A nanobody against a Burkholderiaceae metallo-endopeptidase domain

The starting design was a 123-residue nanobody that sat against its target, a lysine-specific metallo-endopeptidase domain-containing protein from Burkholderiaceae, using its three CDR loops and some framework. All structures and verdicts on binding were computed, and none had experimental support.

Target: MGNQTTVAETTTNTIAGSQHFADVDLRPICENMTNPEFRAVFAKAQAKAIEKLDARVVSLQRWSQYEKDRVFKWFGRADEATRMHLLTGLTKVVKVVRSFNENNVVRTGSAADLATGCTPNPVGTDGEAAHVCAPDTATHTIAISARFCTMRPWTANADSHVSTIIHEATHFHDTMSSTDDQYTITRFLPEWGRSHPVLAINNADSIAGYVVDGD

Starting design: QVQLQESGGGLVQAGSSLRLACAATGSISSIQQMGWYRQAPGKQRGMVAIILSTGFTLYADSVKGRFTISRDNAKNTVYLQMNSLKPEDTATYYCHAILYDESRYSRGAGHYWGQGTQVTVSS

Modelled complex:
């Protein structure tokens, strides 16, 4: 019956010696590593995401010409409204990213993922690195998919574990409620943003790309 | 299936005000962005104003200070208050919305347009 094993016995107040068995989902989050190995990989990417988010928040607060140019590069606008949108949103995003732990970083299709209440994707959709349920402001659960497991940990100019964590955290209704109008961080994504500033301003990969971009 | 219904257009004199409304109906799970675009004869359709579900707003330079976008999330309705109307504001005004599709793994895939409402500003 898959990877389920009956493990922990619970002690109850009812009858001496009685035991309750709980099913534990032992399926790995990533097939190419153990869950402890995955937790170490995720924690490293999480720490880097927090570093990049904190730096961006500080830079948006200072609002130097360098930061105006960076915002214009990615979004095609560098006005006060755009600054405040990014500053307010990324401040909320970093709080959510800090909250990721073993209880809300889960496998796609696990009981914890299904409990978020969003409609499951059709079976066989393997191209996604992760997903979140945008209305899930109670747990902020992020579900890991197969692509995350083979993705590079970090880079400033392409998809990575770090940019995926940031991308997914922007989707929550209590962070940025971002959309997915243009996927994939490439050297062309900023150009797309300058031609489509109305879409780019809340496009998850444009926001993640802006955060992870080189100094 | 999402439908956008505009209302509030008409013919007015320069300096007047109008208020456009756009109600979203149908199979709506969540609206990420709503907005107004306009197209005058011989011109390309252009953004007038947008509002995100977070409350962030963005305006075209030509309308900033004169137009105000707002929304009522309970009614899934966006409004455009248009003050100090000029003949240059004459156009067909289109409501636009970006919504979740039904899959939680897909966001912003649904782009929806209204049929348009005419605003004509006479000098």
């Amino acid at each position: 019956m898959g990877n389920q094993t009956t493990v922990a016995e619970t002690t109850t107040n009812t009858i001496a010696g009685s035991q309750h068995f709980a099913d534990v989902d032992l399926r790995p989050i990533c097939e190419n590593m153990t869950n402890p190995e995955f937790r170490a990989v995720f924690a490293k990417a999480q720490a880097k995401a927090i570093e990049k988010l904190d730096a961006r928040v500080v830079s948006l607060q200072r609002w130097s010409q360098y930061e105006k140019d960076r915002v214009f590069k990615w979004f095609g606008r560098a006005d006060e409204a755009t600054r405040m949108h990014l500053l307010t949103g990324l401040t909320k995003v970093v709080k959510v990213v800090r909250s990721f732990n073993e209880n809300n970083v889960v496998r796609t299709g696990s009981a914890a993922d299904l409990a978020t209440g969003c409609t499951p994707n059709p079976v066989g959709t393997d191209g996604e690195a992760a997903h979140v349920c945008a209305p899930d402001t109670a747990t902020h659960t992020i579900a890991i998919s197969a692509r995350f497991c083979t993705m590079r940990p970090w880079t400033a100019n392409a998809d990575s574990h770090v940019s995926t964590i940031i991308h997914e955290a922007t989707h929550f209704h209590d962070t940025m409620s971002s959309t997915d109008d243009q996927y994939t961080i490439t050297r062309f994504l900023p150009e797309w943003g300058r031609s489509h500033p109305v879409l780019a301003i809340n496009n998850a990969d444009s926001i993640a790309g802006y955060v992870v971009d080189g100094d | 299936q999402v439908q956008l219904q505009e209302s509030g257009g008409g013919l007015v004199q320069a300096g007047s005000s109008l208020r456009l409304a756009c109600a979203a109906t149908g199979s709506i799970s969540s609206i990420q962005q709503m907005g107004w675009y306009r197209q005058a004869p011989g011109k390309q359709r252009g953004m007038v104003a947008i509002i995100l579900s977070t409350g962030f707003t963005l305006y075209a330079d030509s309308v900033k200070g004169r137009f105000t976008i707002s929304r009522d999330n309970a009614k899934n309705t966006v409004y455009l208050q248009m003050n100090s109307l000029k003949p240059e504001d004459t156009a067909t005004y289109y409501c636009h919305a970006i919504l979740y599709d039904e899959s939680r793994y897909s966001r912003g895939a649904g782009h929806y347009w209204g049929q348009g409402t005419q605003v004509t500003v006479s000098s």

Numbering is sequential along each chain and follows no antibody scheme. Edited residues are always the binder's, and the residues they touch are the target's.

The binder's CDR1 met the target loop at Ser177 and Thr179. CDR2 stretched from that loop to the helices bearing His85 and Asn202, framework Met47 covered the target's Val198, and CDR3 reached Thr119, His131 and Asp181. Each trial edited the incumbent, the best design so far.

Trial 1 put glutamate in place of Leu52, which lay against Asn202, and phenylalanine in place of Tyr100, which grazed Ala134 and His171. The pair was predicted to weaken the interaction greatly. No reliable pose emerged. Burying a charge where leucine had been may have been costly, though the edits were not separated.

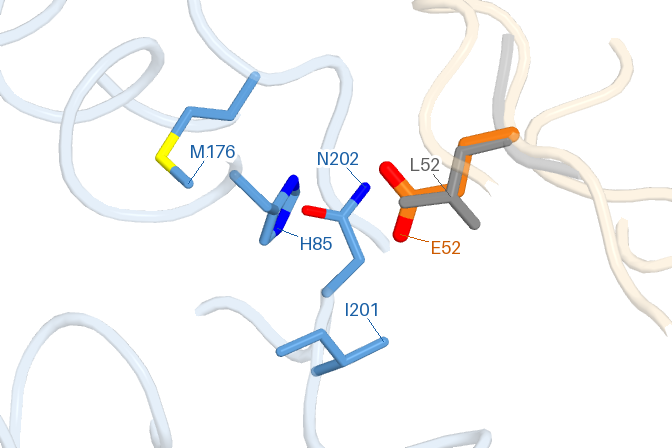
Glutamate in place of Leu52, overlaid on the earlier pose near His85, Met176 and Asn202, with the old side chain gray, the new orange and target residues blue. These views use one predicted model apiece and draw its polar contacts as dashes; the text counts only contacts that most of the models share.

Trial 2 put lysine in place of Ser30, at the edge of His173, and threonine in place of Phe56, which rested on Ala81, Thr82, His85 and Ile201. The predicted effect on binding was severely detrimental. The complex could not be modelled with confidence. Threonine was probably too small to cover that helical surface.

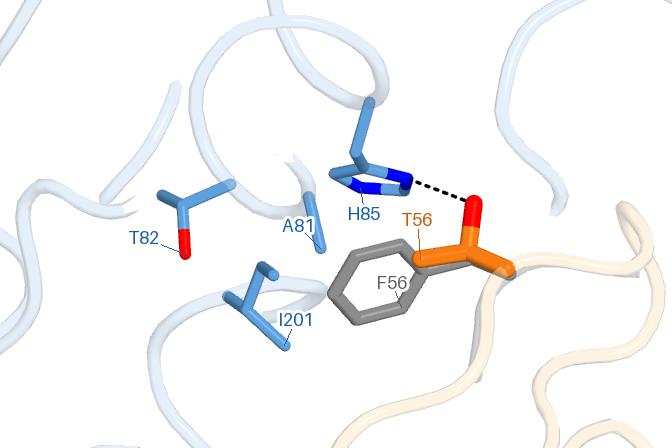
Threonine in place of Phe56, with the target's Ala81, Thr82, His85 and Ile201.

Trial 3 put isoleucine in place of Thr54, which leaned on Met176, and lysine in place of Arg107, which brushed Asp180. The outcome was a large predicted loss of binding. Ile54 still met Met176, while Lys107 lay against Glu128 and Tyr183. These contacts did not explain the loss.

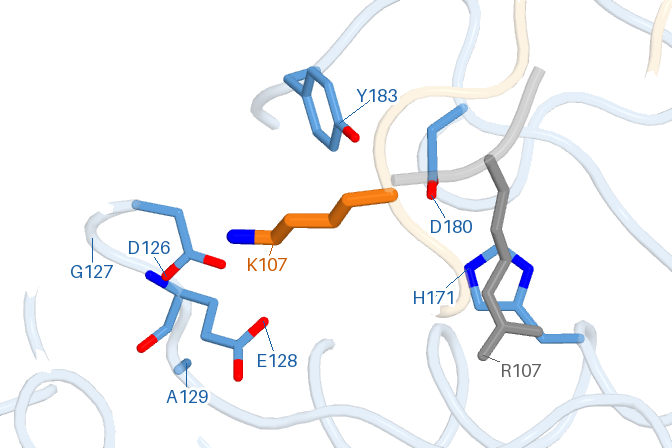
Lysine in place of Arg107, with the target's Glu128, Asp180 and Tyr183.

Trial 4 put aspartate in place of Leu58, which lay along Arg77, and tryptophan in place of Tyr105, which touched Pro120 and both touched and hydrogen-bonded to His131. The variant underperformed the incumbent by a wide predicted margin. Its placement was uncertain. Losing either leucine's nonpolar surface or tyrosine's hydroxyl could have been responsible.

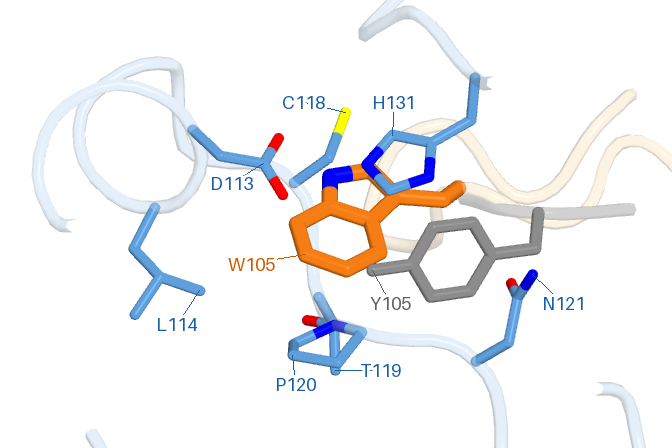
Tryptophan in place of Tyr105, with the target's Asp113, Pro120 and His131.

Trial 5 put glutamine in place of Tyr100, on the fringe of Ala134 and His171, and aspartate in place of Glu102, which had no lasting contact. The model indicated a better binder, and both edits were kept. Neither new residue touched the target steadily, so any benefit may have come indirectly, through the shape of CDR3.

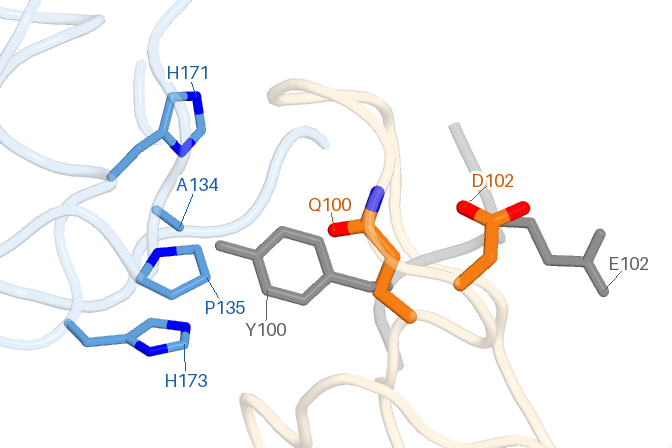
Glutamine in place of Tyr100 and aspartate in place of Glu102, near the target's Ala134, Pro135 and His171.

Trial 6 put tryptophan in place of Arg104, which touched Thr119 and hydrogen-bonded to the Pro120 backbone, and methionine in place of His111, which touched Leu199 and bonded to Asp181. The edits badly compromised predicted affinity. Trp104 spread over Thr119, Pro120 and Pro122, and Met111 stayed on Leu199, but both hydrogen bonds vanished. The added nonpolar contact apparently did not compensate.

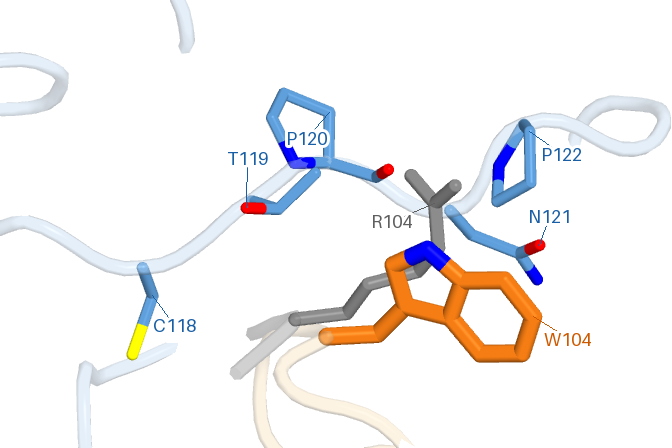
Tryptophan in place of Arg104, with the target's Thr119, Pro120 and Pro122.

Trial 7 put asparagine in place of Arg107, by then against Asn121, and proline in place of Ala109, which had no steady partner. Together they strengthened the predicted interaction and were carried forward. Asn107 only skimmed Tyr183, but Pro109 settled on Asp180 and Asp181. The binder's Gln100 gained contact with Thr179 and hydrogen bonds to Asp180, while its His111 lost the bond to Asp181 and its Ser106 left His171. Proline restricts the backbone and may have set CDR3 against this acidic loop.

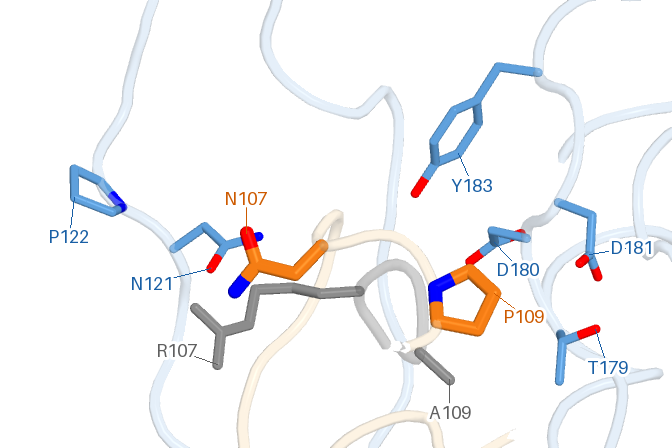
Asparagine in place of Arg107 and proline in place of Ala109, with the target's Asn121, Asp180, Asp181 and Tyr183.

Trial 8 put alanine in place of Ser30, which grazed His173, and leucine in place of Thr54, which rested on Met176. The modelled effect on binding was neutral, and the incumbent stayed. Both contacts persisted, suggesting that neither hydroxyl was essential.

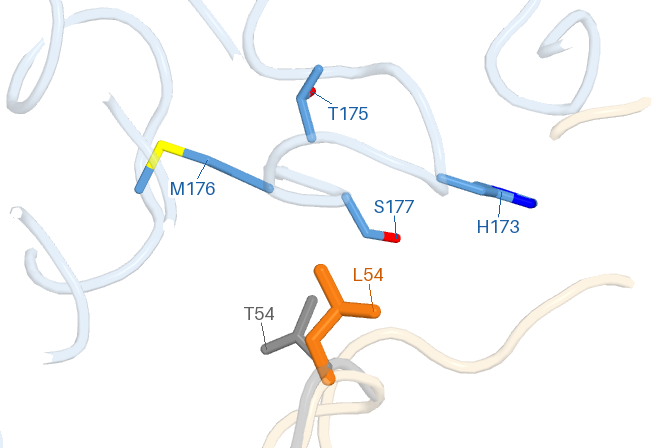
Leucine in place of Thr54, with the target's His173 and Met176.

Trial 9 put isoleucine in place of Leu58, which lay along Arg77, and aspartate in place of Tyr59, which brushed the same arginine. The outcome was a predicted loss of binding. Ile58 kept its contact, but Asp59 formed no stable salt bridge. The binder's Gln100 also lost Thr179 and its bond to the Asp180 side chain, hinting at a disturbance beyond the edited site.

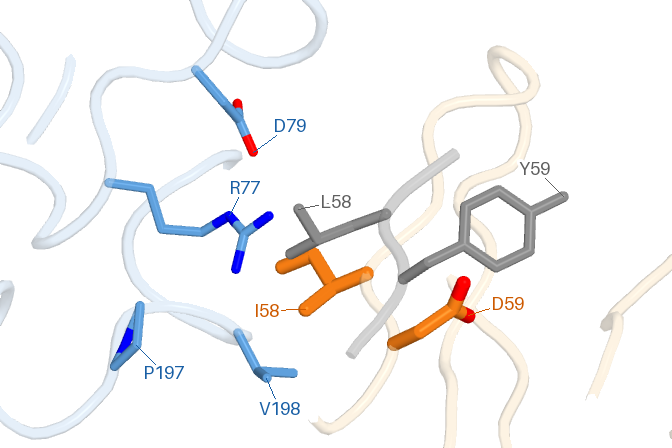
Isoleucine in place of Leu58 and aspartate in place of Tyr59, near the target's Arg77 and Asp79.

Trial 10 put phenylalanine in place of Leu52, leucine in place of Phe56 and glycine in place of Asp102. The old residues touched, respectively, Asn202, the patch of Ala81, His85 and Ile201, and Pro135. In the prediction, this binder fell far short of the incumbent. It found no dependable pose. Moving the aromatic ring may have spoiled the fit of CDR2, and glycine may have loosened CDR3.

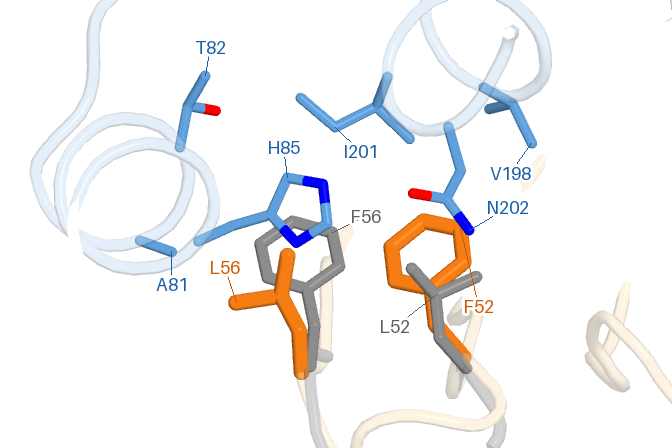
Phenylalanine in place of Leu52 and leucine in place of Phe56, overlaid on the earlier pose near the target's His85, Ile201 and Asn202.

Trial 11 again put leucine in place of Phe56, over the His85 patch, and glycine in place of Asp102, beside Pro135, adding phenylalanine in place of Arg104, which by then had no stable contact. The model indicated a much worse binder. The pose was again unresolved. Suspicion fell on the edits shared with trial 10, though neither was tested alone.

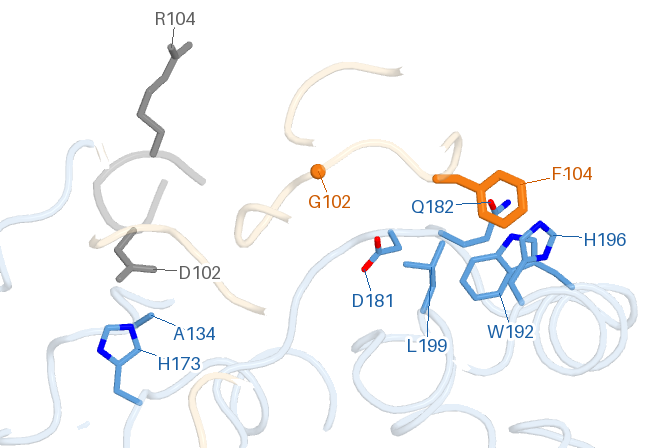
Glycine in place of Asp102 and phenylalanine in place of Arg104, overlaid on the earlier pose with the target's Ala134, His173 and Trp192.

Trial 12 put valine in place of Leu58, alongside Arg77, and lysine in place of Pro109, which sat on Asp180 and Asp181. The edits compromised predicted affinity. Val58 scarcely reached Arg77, Lys109 lay against Thr179, and the binder's Gln100 lost its hold on Thr179 and Asp180. Shape may have mattered more here than a charge complementary to the aspartates.

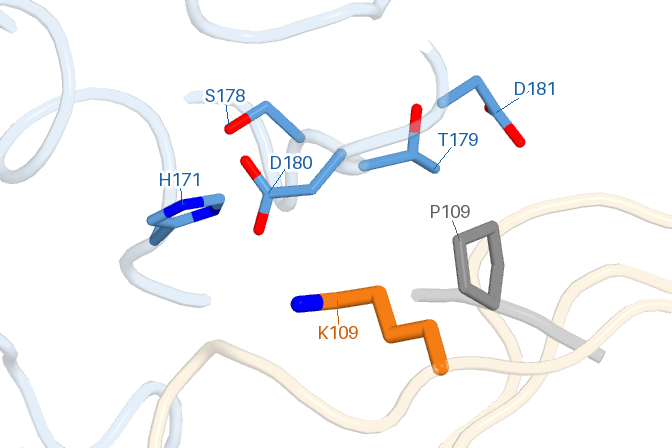
Lysine in place of Pro109, with the target's Thr179, Asp180 and Asp181.

Trial 13 put phenylalanine in place of Ser30, which grazed His173, and threonine in place of Ser103, which skimmed Cys118 and Thr119. The pair was predicted to strengthen the interaction and joined the incumbent. Phe30 rested fully on His173, and Thr103 made a backbone-to-backbone hydrogen bond with Thr119. The ring's broad face and threonine's preference for extended backbones could each have helped.

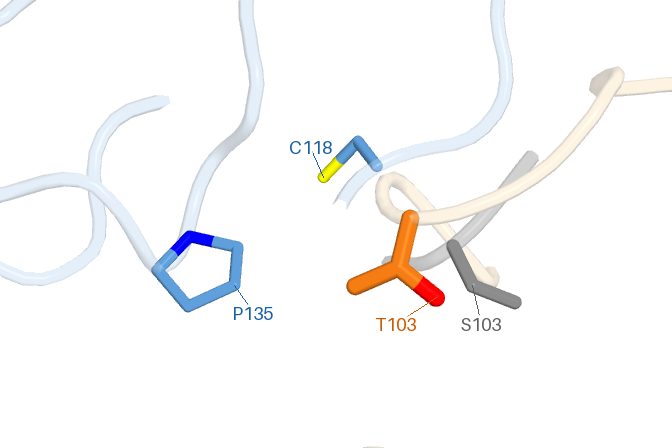
Threonine in place of Ser103, with the target's Cys118 and Pro135.

Trial 14 put asparagine in place of Gln32, which lay against Ser177 and Thr179, and threonine in place of Arg104, only lightly on Thr119. The predicted effect on binding was neutral, and neither edit was retained. Asn32 kept Thr179 and hydrogen-bonded to the Ser177 backbone, while Thr104 remained peripheral. The shorter amide seemed an even exchange.

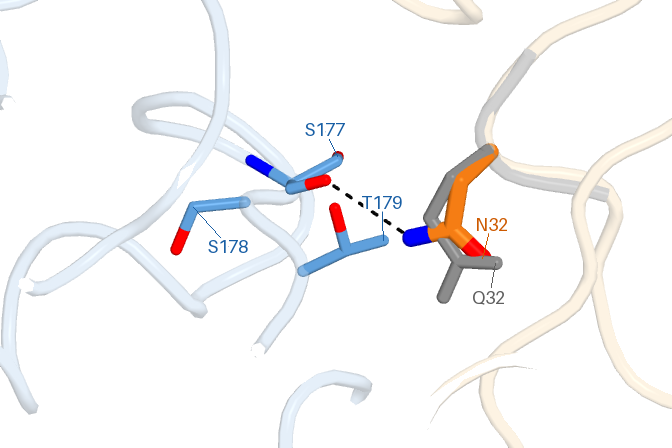
Asparagine in place of Gln32, with the target's Ser177 and Thr179.

Trial 15 put leucine in place of Gln32, threonine in place of Ser53 and histidine in place of Pro109. Gln32 touched Ser177 and Thr179, Ser53 hydrogen-bonded to Ser177, and Pro109 covered Asp180 and Asp181. The outcome was a steep loss of predicted binding. Leu32 kept only Ser177, and Thr53 lost the hydrogen bond. His109 met Thr179 and bonded to the Asp180 backbone, while the binder's Gln100 left both. The combination probably matched this polar loop poorly.

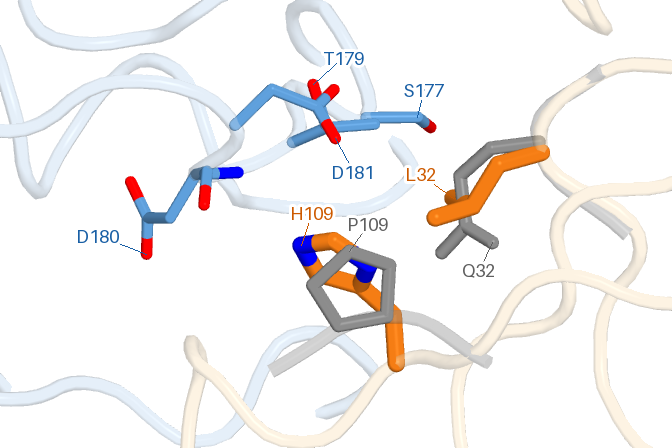
Leucine in place of Gln32 and histidine in place of Pro109, with the old binder overlaid on the new pose near the target's Ser177, Thr179 and Asp180.

Trial 16 put tyrosine in place of Gln33, which brushed Val198, and glutamate in place of Thr103, whose backbone paired with Thr119. The variant was predicted to underperform the incumbent heavily. Tyr33 pressed on Val198 and Glu103 kept the backbone pairing, but the binder's Gln100 again parted from Thr179 and Asp180. Added bulk or charge may have shifted CDR3.

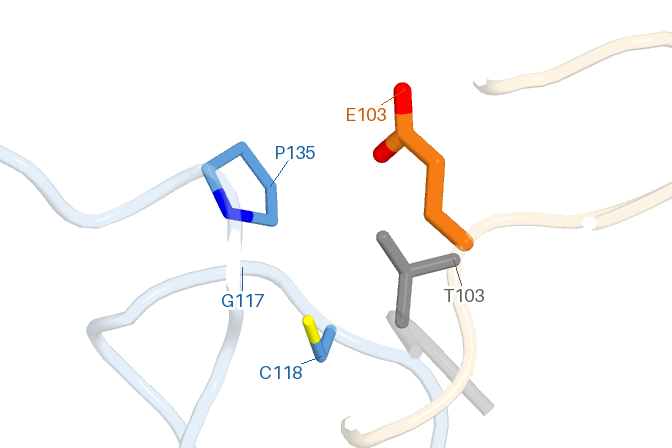
Glutamate in place of Thr103, with the target's Gly117, Cys118 and Pro135.

Trial 17 put asparagine in place of Gln32, beside Ser177 and Thr179, threonine in place of Arg104, at the edge of Thr119, and threonine in place of Gln100, which touched Thr179 and hydrogen-bonded to Asp180. The model indicated a better binder, and all were kept. Since the first two edits had been neutral together in trial 14, the difference lay with Thr100. Asn32 again bonded to the Ser177 backbone, and Thr104 stayed marginal. Thr100 only grazed Thr179, so glutamine's bonds were dispensable. The smaller residue perhaps let CDR3 settle, for the binder's Tyr105 gained Cys133 and a bond to the Asp113 backbone, and its Asn107 reached His171.

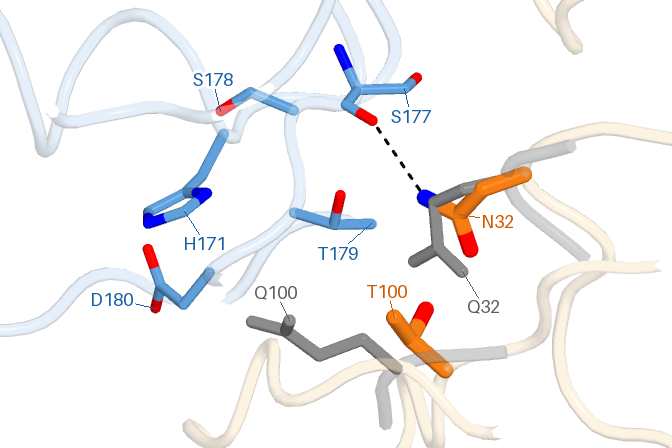
Asparagine in place of Gln32 and threonine in place of Gln100, with the target's Ser177, Thr179 and Asp180.

Trial 18 put tyrosine in place of Ser53, which hydrogen-bonded to Ser177, and proline in place of Phe56, which rested on His85. The edits sharply compromised predicted affinity. Tyr53 lay across His173, Met176 and Ser177, bonding to the His173 backbone, and Pro56 met Ala81, Met84 and His85. However, the pose shifted, the binder's Asp102 left Pro135 and His173, and its Thr103 lost the backbone pairing with Thr119. The local gains apparently came at the expense of CDR3.

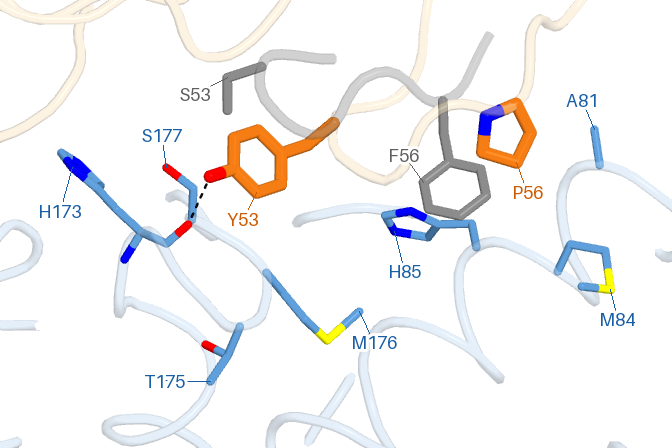
Tyrosine in place of Ser53 and proline in place of Phe56, with the target's His85, His173 and Ser177.

The best design was that of trial 17, with a confidently modelled interface and far better predicted binding than the start. It had acquired Phe30, Asn32, Thr100, Asp102, Thr103, Thr104, Asn107 and Pro109.

Final design: QVQLQESGGGLVQAGSSLRLACAATGSISFINQMGWYRQAPGKQRGMVAIILSTGFTLYADSVKGRFTISRDNAKNTVYLQMNSLKPEDTATYYCHAILTDDTTYSNGPGHYWGQGTQVTVSS

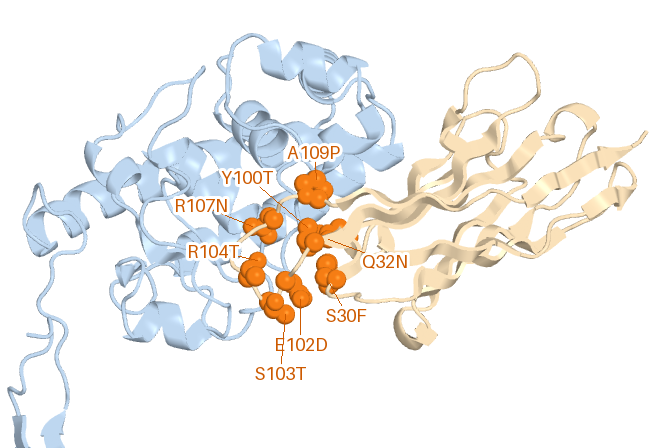
The final complex, with the target pale blue, the binder pale orange and side chains that differ from the start as orange spheres.

The predictions favored nonpolar cover for the target's helices, with the binder's Met47 and Ile50 on Val198, Leu52 on Asn202 and Phe56 on His85, and with Leu58 retained. Along the neighbouring loop, they favored an aromatic ring at binder position 30 against His173, an amide at 32 and serine at 53 by Ser177, and threonine or leucine at 54 on Met176.

In CDR3, they favored compact residues around one broadly engaged tyrosine. The binder's Tyr105 bonded to Asp113 and lay among Cys118, Thr119, Pro120, His131 and Cys133. Its Asp102 met Pro135 and His173, Thr103 and Asn107 paired with the backbones of Thr119 and Asp180, and Pro109 covered Asp180 and Asp181. Threonine was preferred to glutamine at binder position 100, despite touching less.

The predictions disfavored every variant that replaced the binder's Leu52, Ser53, Phe56, Leu58, Tyr105 or Pro109, or put an aromatic ring at 104, although each carried other edits too. They also argued against adding charge or bulk merely because a partner lay nearby, since new local contacts often came with a poorer predicted fit overall.